The target is a RimJ/RimL family protein N-acetyltransferase from Rudaeicoccus suwonensis.

Target sequence: MCVPPRWDDEALTALGVNGFGGAADPRVITALAGDGGRIDSLDLVVAARGRPGPQRLLVPRPDLDRHPRAQLAASWRDELQVLGLADSADVIVTCGRGLGGLAEIGFELAPEVRGGGLIGAVLEATTHLVCPGEVLLASASPGNVASVRALLAVGFAPIGSVQLFSPRGVDA

Starting minibinder: RRKWTLEKVKNEDDDDDDGLDLLLKQPDGTEAYLTFFSKESAEEVFEAMKKKVSSVKEFTISN

The predicted pose of the binder on its target:
């Protein structure tokens, strides 16, 4: 039985909002970015493994490749596939080779379809986009509690946090 | 195609530390600093990344 532990708002807040100050030394962060470098926000990283069987909710949507979510994902991920619903543009999912070369998803739902349970079905479908047993990553800002809760509810487990650094002259 | 290099960081002064931090680098100088919540997660993800990255280094930190 692979039900994740119950996570309350205080535990999620402690992982992301109150900062793990000991885990992210400001002097290390500043040195990695260098003089004039860019330091991006700290994100929560969650992981699942690919599940066997088909999924039919998400279909290829290359017509959405100019969506801001897809553009952002393309700047950081290789072999990007853009997916969504067959009959609307209310959902966009990106899947590609992201952090460390591992499969990584991003997702966005139009505001009109949030809160109706669709996010759970979408995220479950993403777990079928990679080979069974393959590690699948997602990340979210710590303040995006709705996305974090939805990821945990479908079986992504929190594994850590990530900070991105770009030296001066590199557009991150 | 992006090529990641992977550095696993260990602290010898921490008696249960097998490196809960990873530093991932790209040739353009972009870096990602990943801090794991547990050793189990760190080892699982590190092993998966080793199959995907172009090189792996380990560093040990001691006082």
């Amino acid at each position: 039985m692979c039900v994740p532990p119950r996570w309350d708002d205080e535990a999620l807040t402690a992982l992301g909002v109150n900062g793990f100050g000991g885990a992210a030394d400001p002097r290390v962060i500043t040195a990695l970015a260098g003089d004039g470098g860019r330091i991006d926000s700290l994100d929560l990283v969650v992981a699942a493994r690919g599940r066997p069987g088909p999924q039919r909710l998400l279909v290829p949507r290359p017509d959405l490749d100019r969506h801001p979510r897809a553009q952002l994902a393309a700047s950081w991920r290789d072999e990007l596939q853009v997916l969504g619903l067959a009959d609307s543009a209310d959902v966009i999912v990106t899947c590609g080779r992201g952090l460390g070369g591992l499969a990584e998803i991003g997702f966005e739902l139009a505001p009109e379809v949030r809160g109706g349970g669709l996010i759970g079905a979408v995220l479950e479908a993403t777990t079928h986009l990679v080979c069974p047993g393959e590690v699948l990553l997602a990340s979210a800002s710590p303040g995006n509690v709705a996305s974090v809760r939805a990821l945990l509810a479908v079986g992504f487990a929190p594994i850590g946090s990530v900070q991105l650094f770009s030296p001066r002259g590199v557009d991150a | 195609r992006r090529k990641w290099t992977l550095e696993k960081v260990k602290n010898e002064d921490d008696d249960d530390d097998d490196g809960l931090d990873l530093l991932l680098k790209q040739p353009d100088g972009t870096e990602a600093y990943l801090t794991f919540f547990s050793k189990e997660s760190a080892e699982e993800v590190f092993e998966a990344m080793k199959k995907k990255v172009s090189s792996v280094k380990e560093f040990t930190i001691s006082n």

All structures here are computed rather than measured, as is every judgment that a substitution strengthens, weakens or preserves binding.

## Trial 1

Modeling suggests that, upon changing asparagine 11 to aspartate and threonine 30 to arginine, the binder gains affinity. On the binder's third strand, Thr30 only grazes the target. The longer Arg30 hydrogen-bonds to the backbone of target Ser75 and Asp171 and packs against Ser75, Trp76 and Val170. That reach is a plausible source of the gain, since first-strand position 11 has no steady contact in either form, but the substitutions are not tested apart. Both enter the template, the best design so far, on which the next trial builds.

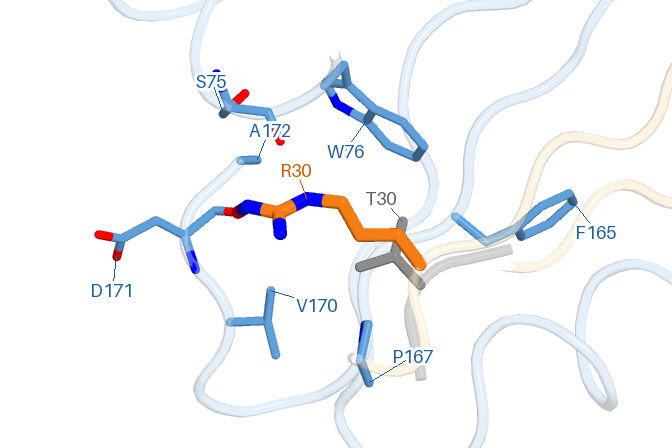
Threonine 30 to arginine near target Ser75, Trp76, Val170 and Asp171, with the old side chain gray, the new one orange and target residues blue. These views use one predicted model apiece and draw its polar contacts as dashes; the text counts only contacts that most of the models share.

## Trial 2

This variant changes glutamine 26 to aspartate, arginine 30 to glycine, glutamate 31 to tyrosine and phenylalanine 37 to asparagine, and its affinity probably sinks below the template's. Binder positions 26 and 30 give up their hydrogen bonds to the target backbone. In the loop after the third strand, Asn37 keeps the backbone pairing with target Ile159 and adds a bond to Pro158, but loses the ring's packing on Ala14, Phe20 and Leu44. Binder Tyr31 gains packing, yet the pose shifts and the losses apparently outweigh it.

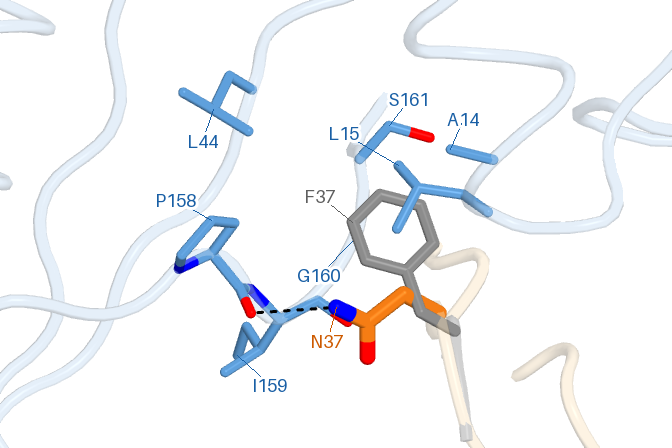
Phenylalanine 37 to asparagine beside target Leu44, Pro158 and Ile159.

## Trial 3

With glycine 29 to isoleucine and glutamate 44 to tyrosine in place, the binder is predicted to underperform the template. On the binder's helix, Glu44 forms a salt bridge with target Arg49. Tyrosine still hydrogen-bonds to Arg49 and reaches Val135, but lacks the complementary charge. Third-strand Ile29 gains a backbone hydrogen bond to target Ser166, while the pose shifts and binder Arg30 lets go of target Val170 and Asp171. Either substitution could be responsible.

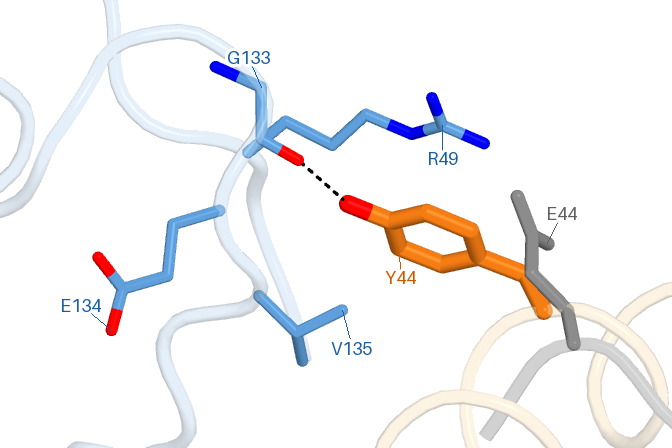
Glutamate 44 to tyrosine beside target Arg49 and Val135.

## Trial 4

Here the binder carries aspartate 21 to leucine, leucine 24 to isoleucine, aspartate 28 to isoleucine and glutamate 31 to phenylalanine, and it trails the template in modelled binding. Binder Phe31 packs on target Pro5, Trp7, Phe165 and Pro167, Leu21 reaches target Ala23, and the loop residue Ile28 remains peripheral. On the second strand, however, Ile24 loses leucine's contact with target Leu99. The pose moves, detaching binder Trp4 from target Trp76 and breaking its bond to Gly98. The extra hydrophobic surface seems not to repay those losses.

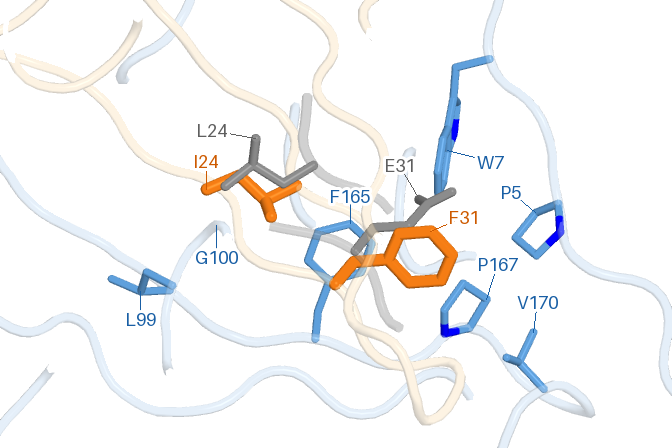
Glutamate 31 to phenylalanine and leucine 24 to isoleucine, with target Trp7, Leu99, Gly100, Phe165 and Pro167.

## Trial 5

According to the prediction, glutamine 26 to tyrosine with alanine 48 to glycine makes the binder worse at holding the target. Second-strand Tyr26 preserves the hydrogen bond to the backbone of target Trp76 and adds packing there. Gly48 lacks the methyl group that rests on target Leu102, and glycine also tends to destabilize helices, making it the likelier culprit. Binder Arg30 loses its bond to target Asp171 as well.

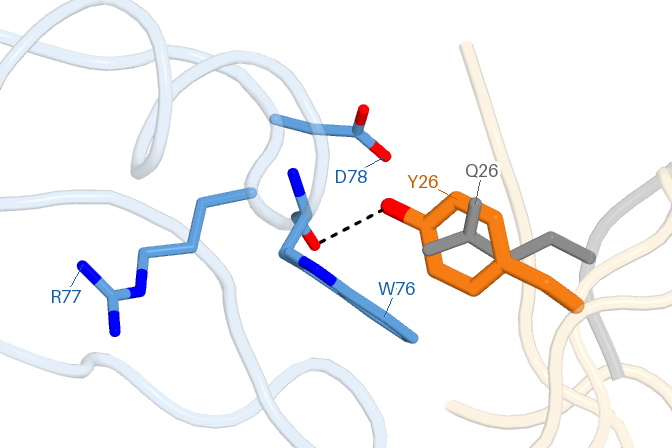
Glutamine 26 to tyrosine beside target Trp76, Arg77 and Asp78.

## Trial 6

Modeling suggests that the binder retains its affinity upon changing valine 45 to isoleucine and asparagine 63 to glycine. Helix position 45 packs on target Ile159 with either branched side chain, so an extra carbon appears to be tolerated. The binder's last residue only brushes target Arg27 in both forms. Neither substitution is kept.

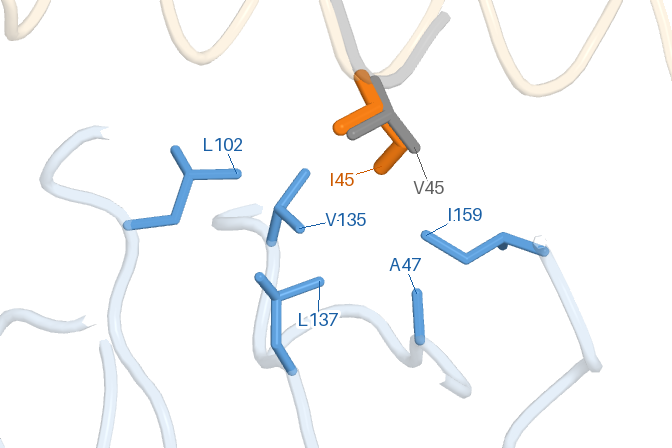
Valine 45 to isoleucine near target Leu102, Val135 and Ile159.

## Trial 7

The variant with alanine 32 to glutamate and alanine 48 to leucine probably falls below the template in affinity. Both side chains touch more of the target: third-strand Glu32 meets Trp76, Leu99 and Val162, and Leu48 adds Val135 to its contact with Leu102. But the glutamate brings a charge into nonpolar surroundings, which is likely costly. Binder Trp4 also loses its packing on target Trp76 and its bond to Gly98.

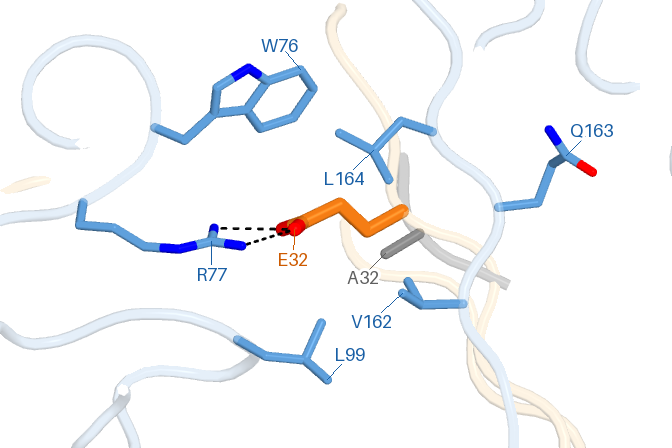
Alanine 32 to glutamate among target Trp76, Leu99 and Val162.

## Trial 8

With arginine 30 to tyrosine, alanine 32 to tyrosine, leucine 34 to phenylalanine and valine 45 to tryptophan, the binder is predicted to underperform the template by a wide margin. Every new ring finds packing, with third-strand Tyr32 and Phe34 both on target Leu99 and Val162, and Trp45 on target Val135, Leu137 and Ile159. Tyr30 trades arginine's backbone bonds for one to target Arg38. Meanwhile binder Trp4, Ala48 and Met49 come off target Trp76, Leu102 and Leu99, respectively. The combined bulk may prop the surfaces apart.

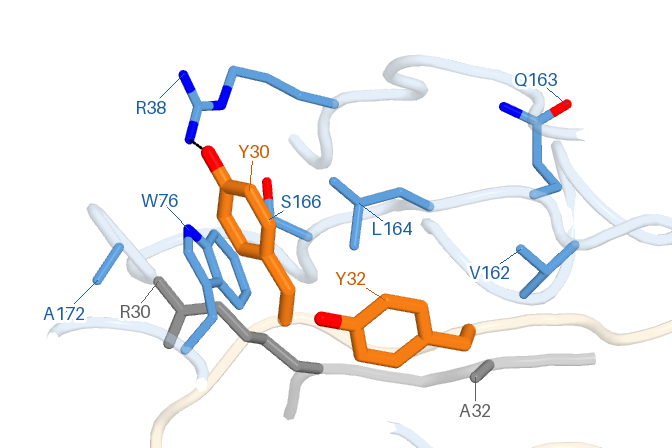
Arginine 30 to tyrosine and alanine 32 to tyrosine, with target Arg38, Trp76, Val162 and Leu164.

## Trial 9

This binder carries arginine 30 to glycine, glutamate 31 to tyrosine, phenylalanine 37 to asparagine and lysine 52 to histidine, and is expected to bind less well than the template. On the helix, His52 keeps the contact with target Gly101 and removes a positive charge near target Arg97. That should be favorable, but does not rescue the substitutions shared with trial 2. Binder positions 30 and 37 again shed packing and the pose shifts, even with Gln26 intact.

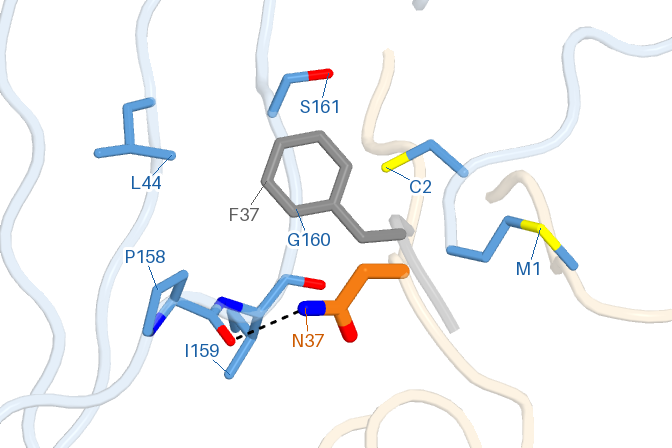
Phenylalanine 37 to asparagine near target Leu44, Pro158, Ile159 and Gly160.

## Trial 10

According to the prediction, glutamate 7 to tryptophan with glutamate 31 to tyrosine makes the binder better at holding the target. Binder Glu31 pairs with target Phe165 through the backbone. Tyr31 keeps that pairing and lays its ring against target Leu32, Phe165 and Pro167, a nonpolar patch better suited to an aromatic than a carboxylate. First-strand position 7 has no steady contact before or after, though an indirect contribution is possible. Tyr31 makes the same contacts in trials 2 and 9, so those losses probably come from its companions. Both substitutions join the template.

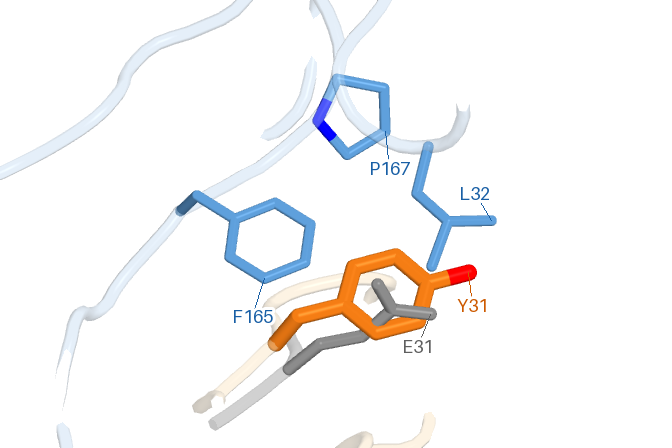
Glutamate 31 to tyrosine against target Leu32, Phe165 and Pro167.

## Trial 11

Modeling suggests that affinity is preserved upon changing aspartate 13 to asparagine and serine 41 to aspartate. Binder position 13 lies in a loop with no lasting target contact. Helix position 41 packs on target Ile159 either way, and the new charge finds no partner. The template is unchanged.

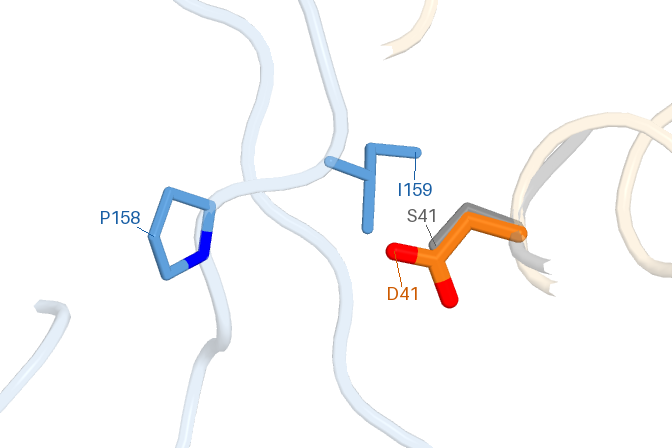
Serine 41 to aspartate beside target Pro158 and Ile159.

## Trial 12

With arginine 2 to phenylalanine and leucine 24 to glutamate, affinity probably sinks far below the template's. In the binder's opening loop, Arg2 forms a salt bridge with target Asp78, hydrogen-bonds to the backbone of Ala74, Ser75 and Arg77, and packs on Trp76. Phenylalanine has neither the charge nor the side-chain donors, and makes no steady contact. Binder Glu24 swaps packing on target Leu99 and Gly100 for a hydrogen bond to the Gly100 backbone. The pose shifts and binder Trp4 loses target Trp76 and Gly98, suggesting that this whole corner loosens.

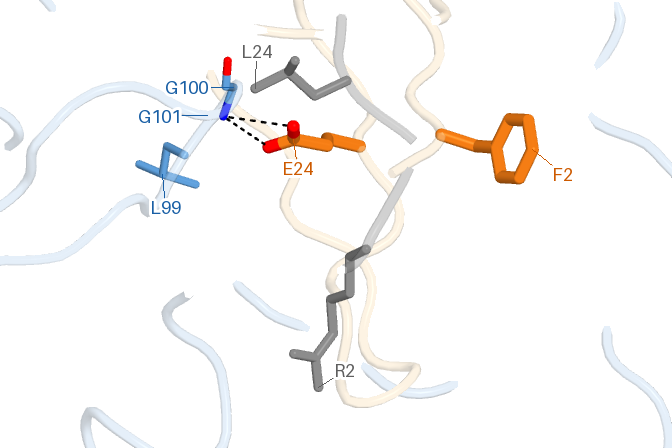
Arginine 2 to phenylalanine and leucine 24 to glutamate, with target Leu99, Gly100 and Gly101 and the old binder laid onto the new pose.

## Trial 13

Carrying arginine 2 to aspartate, arginine 30 to asparagine, alanine 32 to glutamate and leucine 34 to aspartate, the binder is predicted to fall far short of the template. The model cannot place it reliably, so there are no new contacts to read. From the template's geometry, binder Asp2 would face the like charge of target Asp78, and positions 32 and 34 would bring acids toward nonpolar target Val162. Both are plausible penalties.

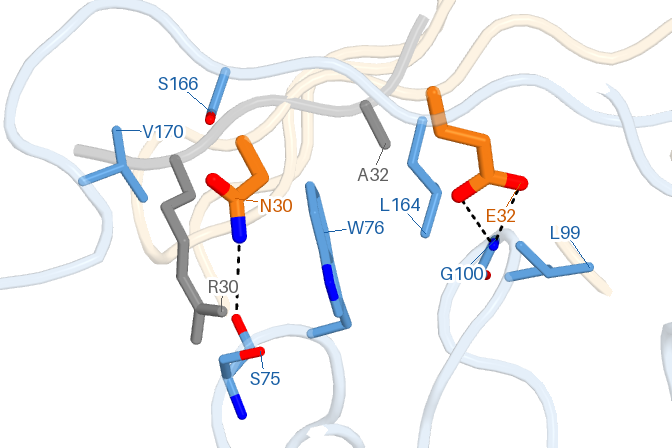
Arginine 30 to asparagine and alanine 32 to glutamate, with target Ser75, Trp76, Leu99 and Leu164.

## Trial 14

This binder has arginine 30 to tyrosine, phenylalanine 37 to glutamate, glutamate 44 to glutamine and isoleucine 61 to glutamate, and its computed binding is much weaker than the template's. Tyr30 lacks the hydrogen bond to target Ser75, and Glu37 stays on target Ile159 but leaves Phe20, Leu44 and Pro158. Gln44 reduces the salt bridge with target Arg49 to a neutral hydrogen bond. On the fourth strand, Glu61 abandons the packing on target Arg27 and Val28. The losses probably accumulate.

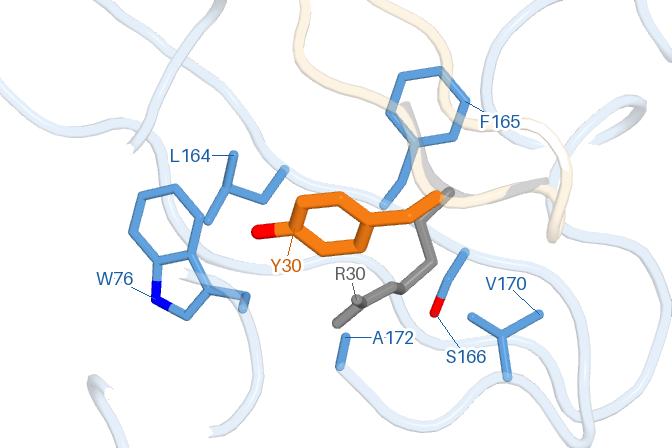
Arginine 30 to tyrosine near target Trp76, Ser166 and Val170, with the old binder laid onto the new pose.

## Trial 15

According to the prediction, arginine 2 to tyrosine with tryptophan 4 to leucine weakens the binder's hold. Tyr2 rests on target Asp78 and Arg97 without arginine's salt bridge or hydrogen bonds. In the same binder loop, Trp4 covers target Trp76 and Gly98 through Gly100 and hydrogen-bonds to the Gly98 backbone. The smaller leucine, which has no side-chain donor, merely skims Gly100. Both substitutions likely contribute.

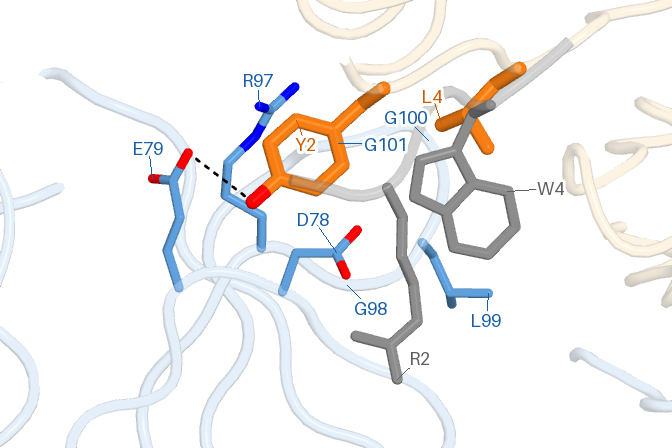
Arginine 2 to tyrosine and tryptophan 4 to leucine, with target Asp78, Arg97, Gly98 and Gly100.

## Trial 16

Modeling suggests that the binder gains affinity upon changing aspartate 13 to asparagine, aspartate 21 to histidine, phenylalanine 46 to tyrosine and phenylalanine 59 to leucine. Only fourth-strand position 59 steadily touches the target, moving from Val28 to Leu12, a suitable nonpolar partner for leucine. Binder Gln26 regains its bond to the backbone of target Trp76, while binder Leu24 leaves target Leu99. These modest changes do not clearly explain the gain. All four substitutions enter the template.

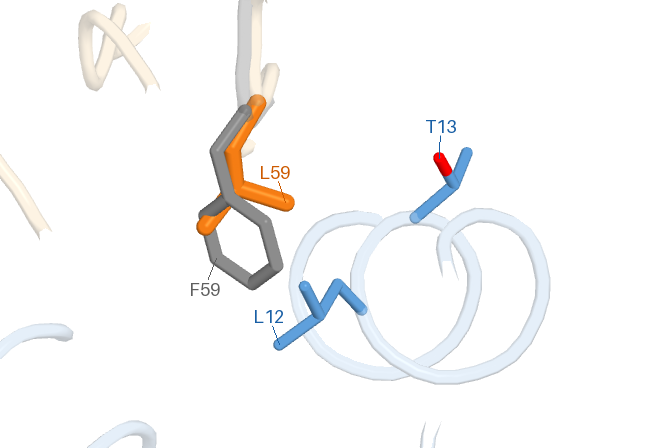
Phenylalanine 59 to leucine beside target Leu12 and Thr13, with the old binder laid onto the new pose.

## Trial 17

The variant with tryptophan 4 to tyrosine, arginine 30 to threonine, phenylalanine 37 to serine and serine 41 to alanine probably stays level with the template in affinity. Binder Thr30 and Ser37 give up much of their predecessors' packing, though Ser37 hydrogen-bonds to the backbone of target Ile159, which Ala41 still touches. Tyr4 hydrogen-bonds to target Asp78 and packs on Arg97, Gly100 and Gly101, while binder Gln26 gains bonds to target Gly98 and Gly100. These gains may offset the losses, and neither Arg30 nor Phe37 appears indispensable. The substitutions are not kept.

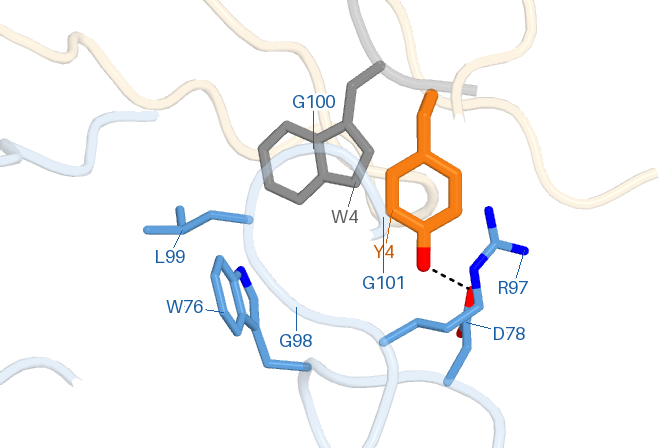
Tryptophan 4 to tyrosine near target Asp78, Arg97, Gly100 and Gly101.

## The final design

The best design is the template from trial 16, which carries the substitutions of trials 1, 10 and 16. It has a confidently modelled interface and is predicted to bind far better than the starting binder.

Final sequence: RRKWTLWKVKDENDDDDDGLHLLLKQPDGRYAYLTFFSKESAEEVYEAMKKKVSSVKELTISN

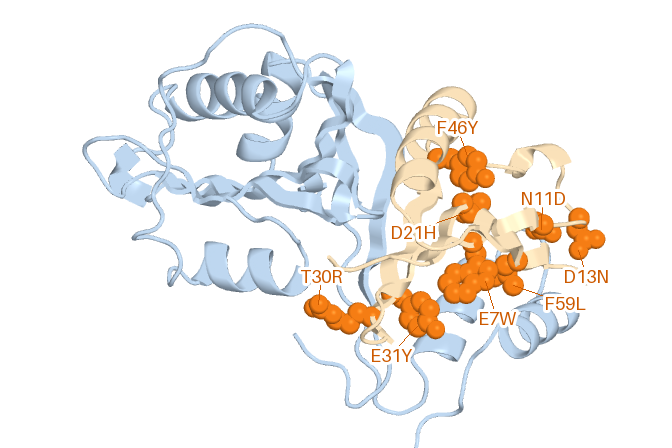
The whole final complex, with the target pale blue, the binder pale orange and the side chains that differ from the start as orange spheres.

## What the predictions favor

The predictions favor a binder strand whose positions 31, 33, 35 and 37 pair through the backbone with target Phe165, Gln163, Ser161 and Ile159. Along it, they favor tyrosine at 31 over target Leu32, Phe165 and Pro167, with alanine at 32 and leucine at 34. Arginine at 30 and phenylalanine at 37 add useful reach, though smaller polar residues can serve in the right company.

Around target Trp76, Asp78 and the Gly98 to Gly101 stretch, the preferred binder residues are arginine at 2, an aromatic hydrogen-bond donor at 4, leucine at 24 and glutamine at 26. On the binder's helix, the predictions favor glutamate at 44 opposite target Arg49, valine or isoleucine at 45, and alanine at 48, while 41 tolerates several small side chains. Nonpolar residues suit binder positions 59 and 61.

They argue against replacing binder Arg2, neutralizing Glu44, placing acids against nonpolar patches, or crowding positions 32, 34 and 45 with large rings. Most of these preferences are inferred from combined substitutions, and a recurring pattern is that new packing brings no predicted benefit when established contacts are lost with it.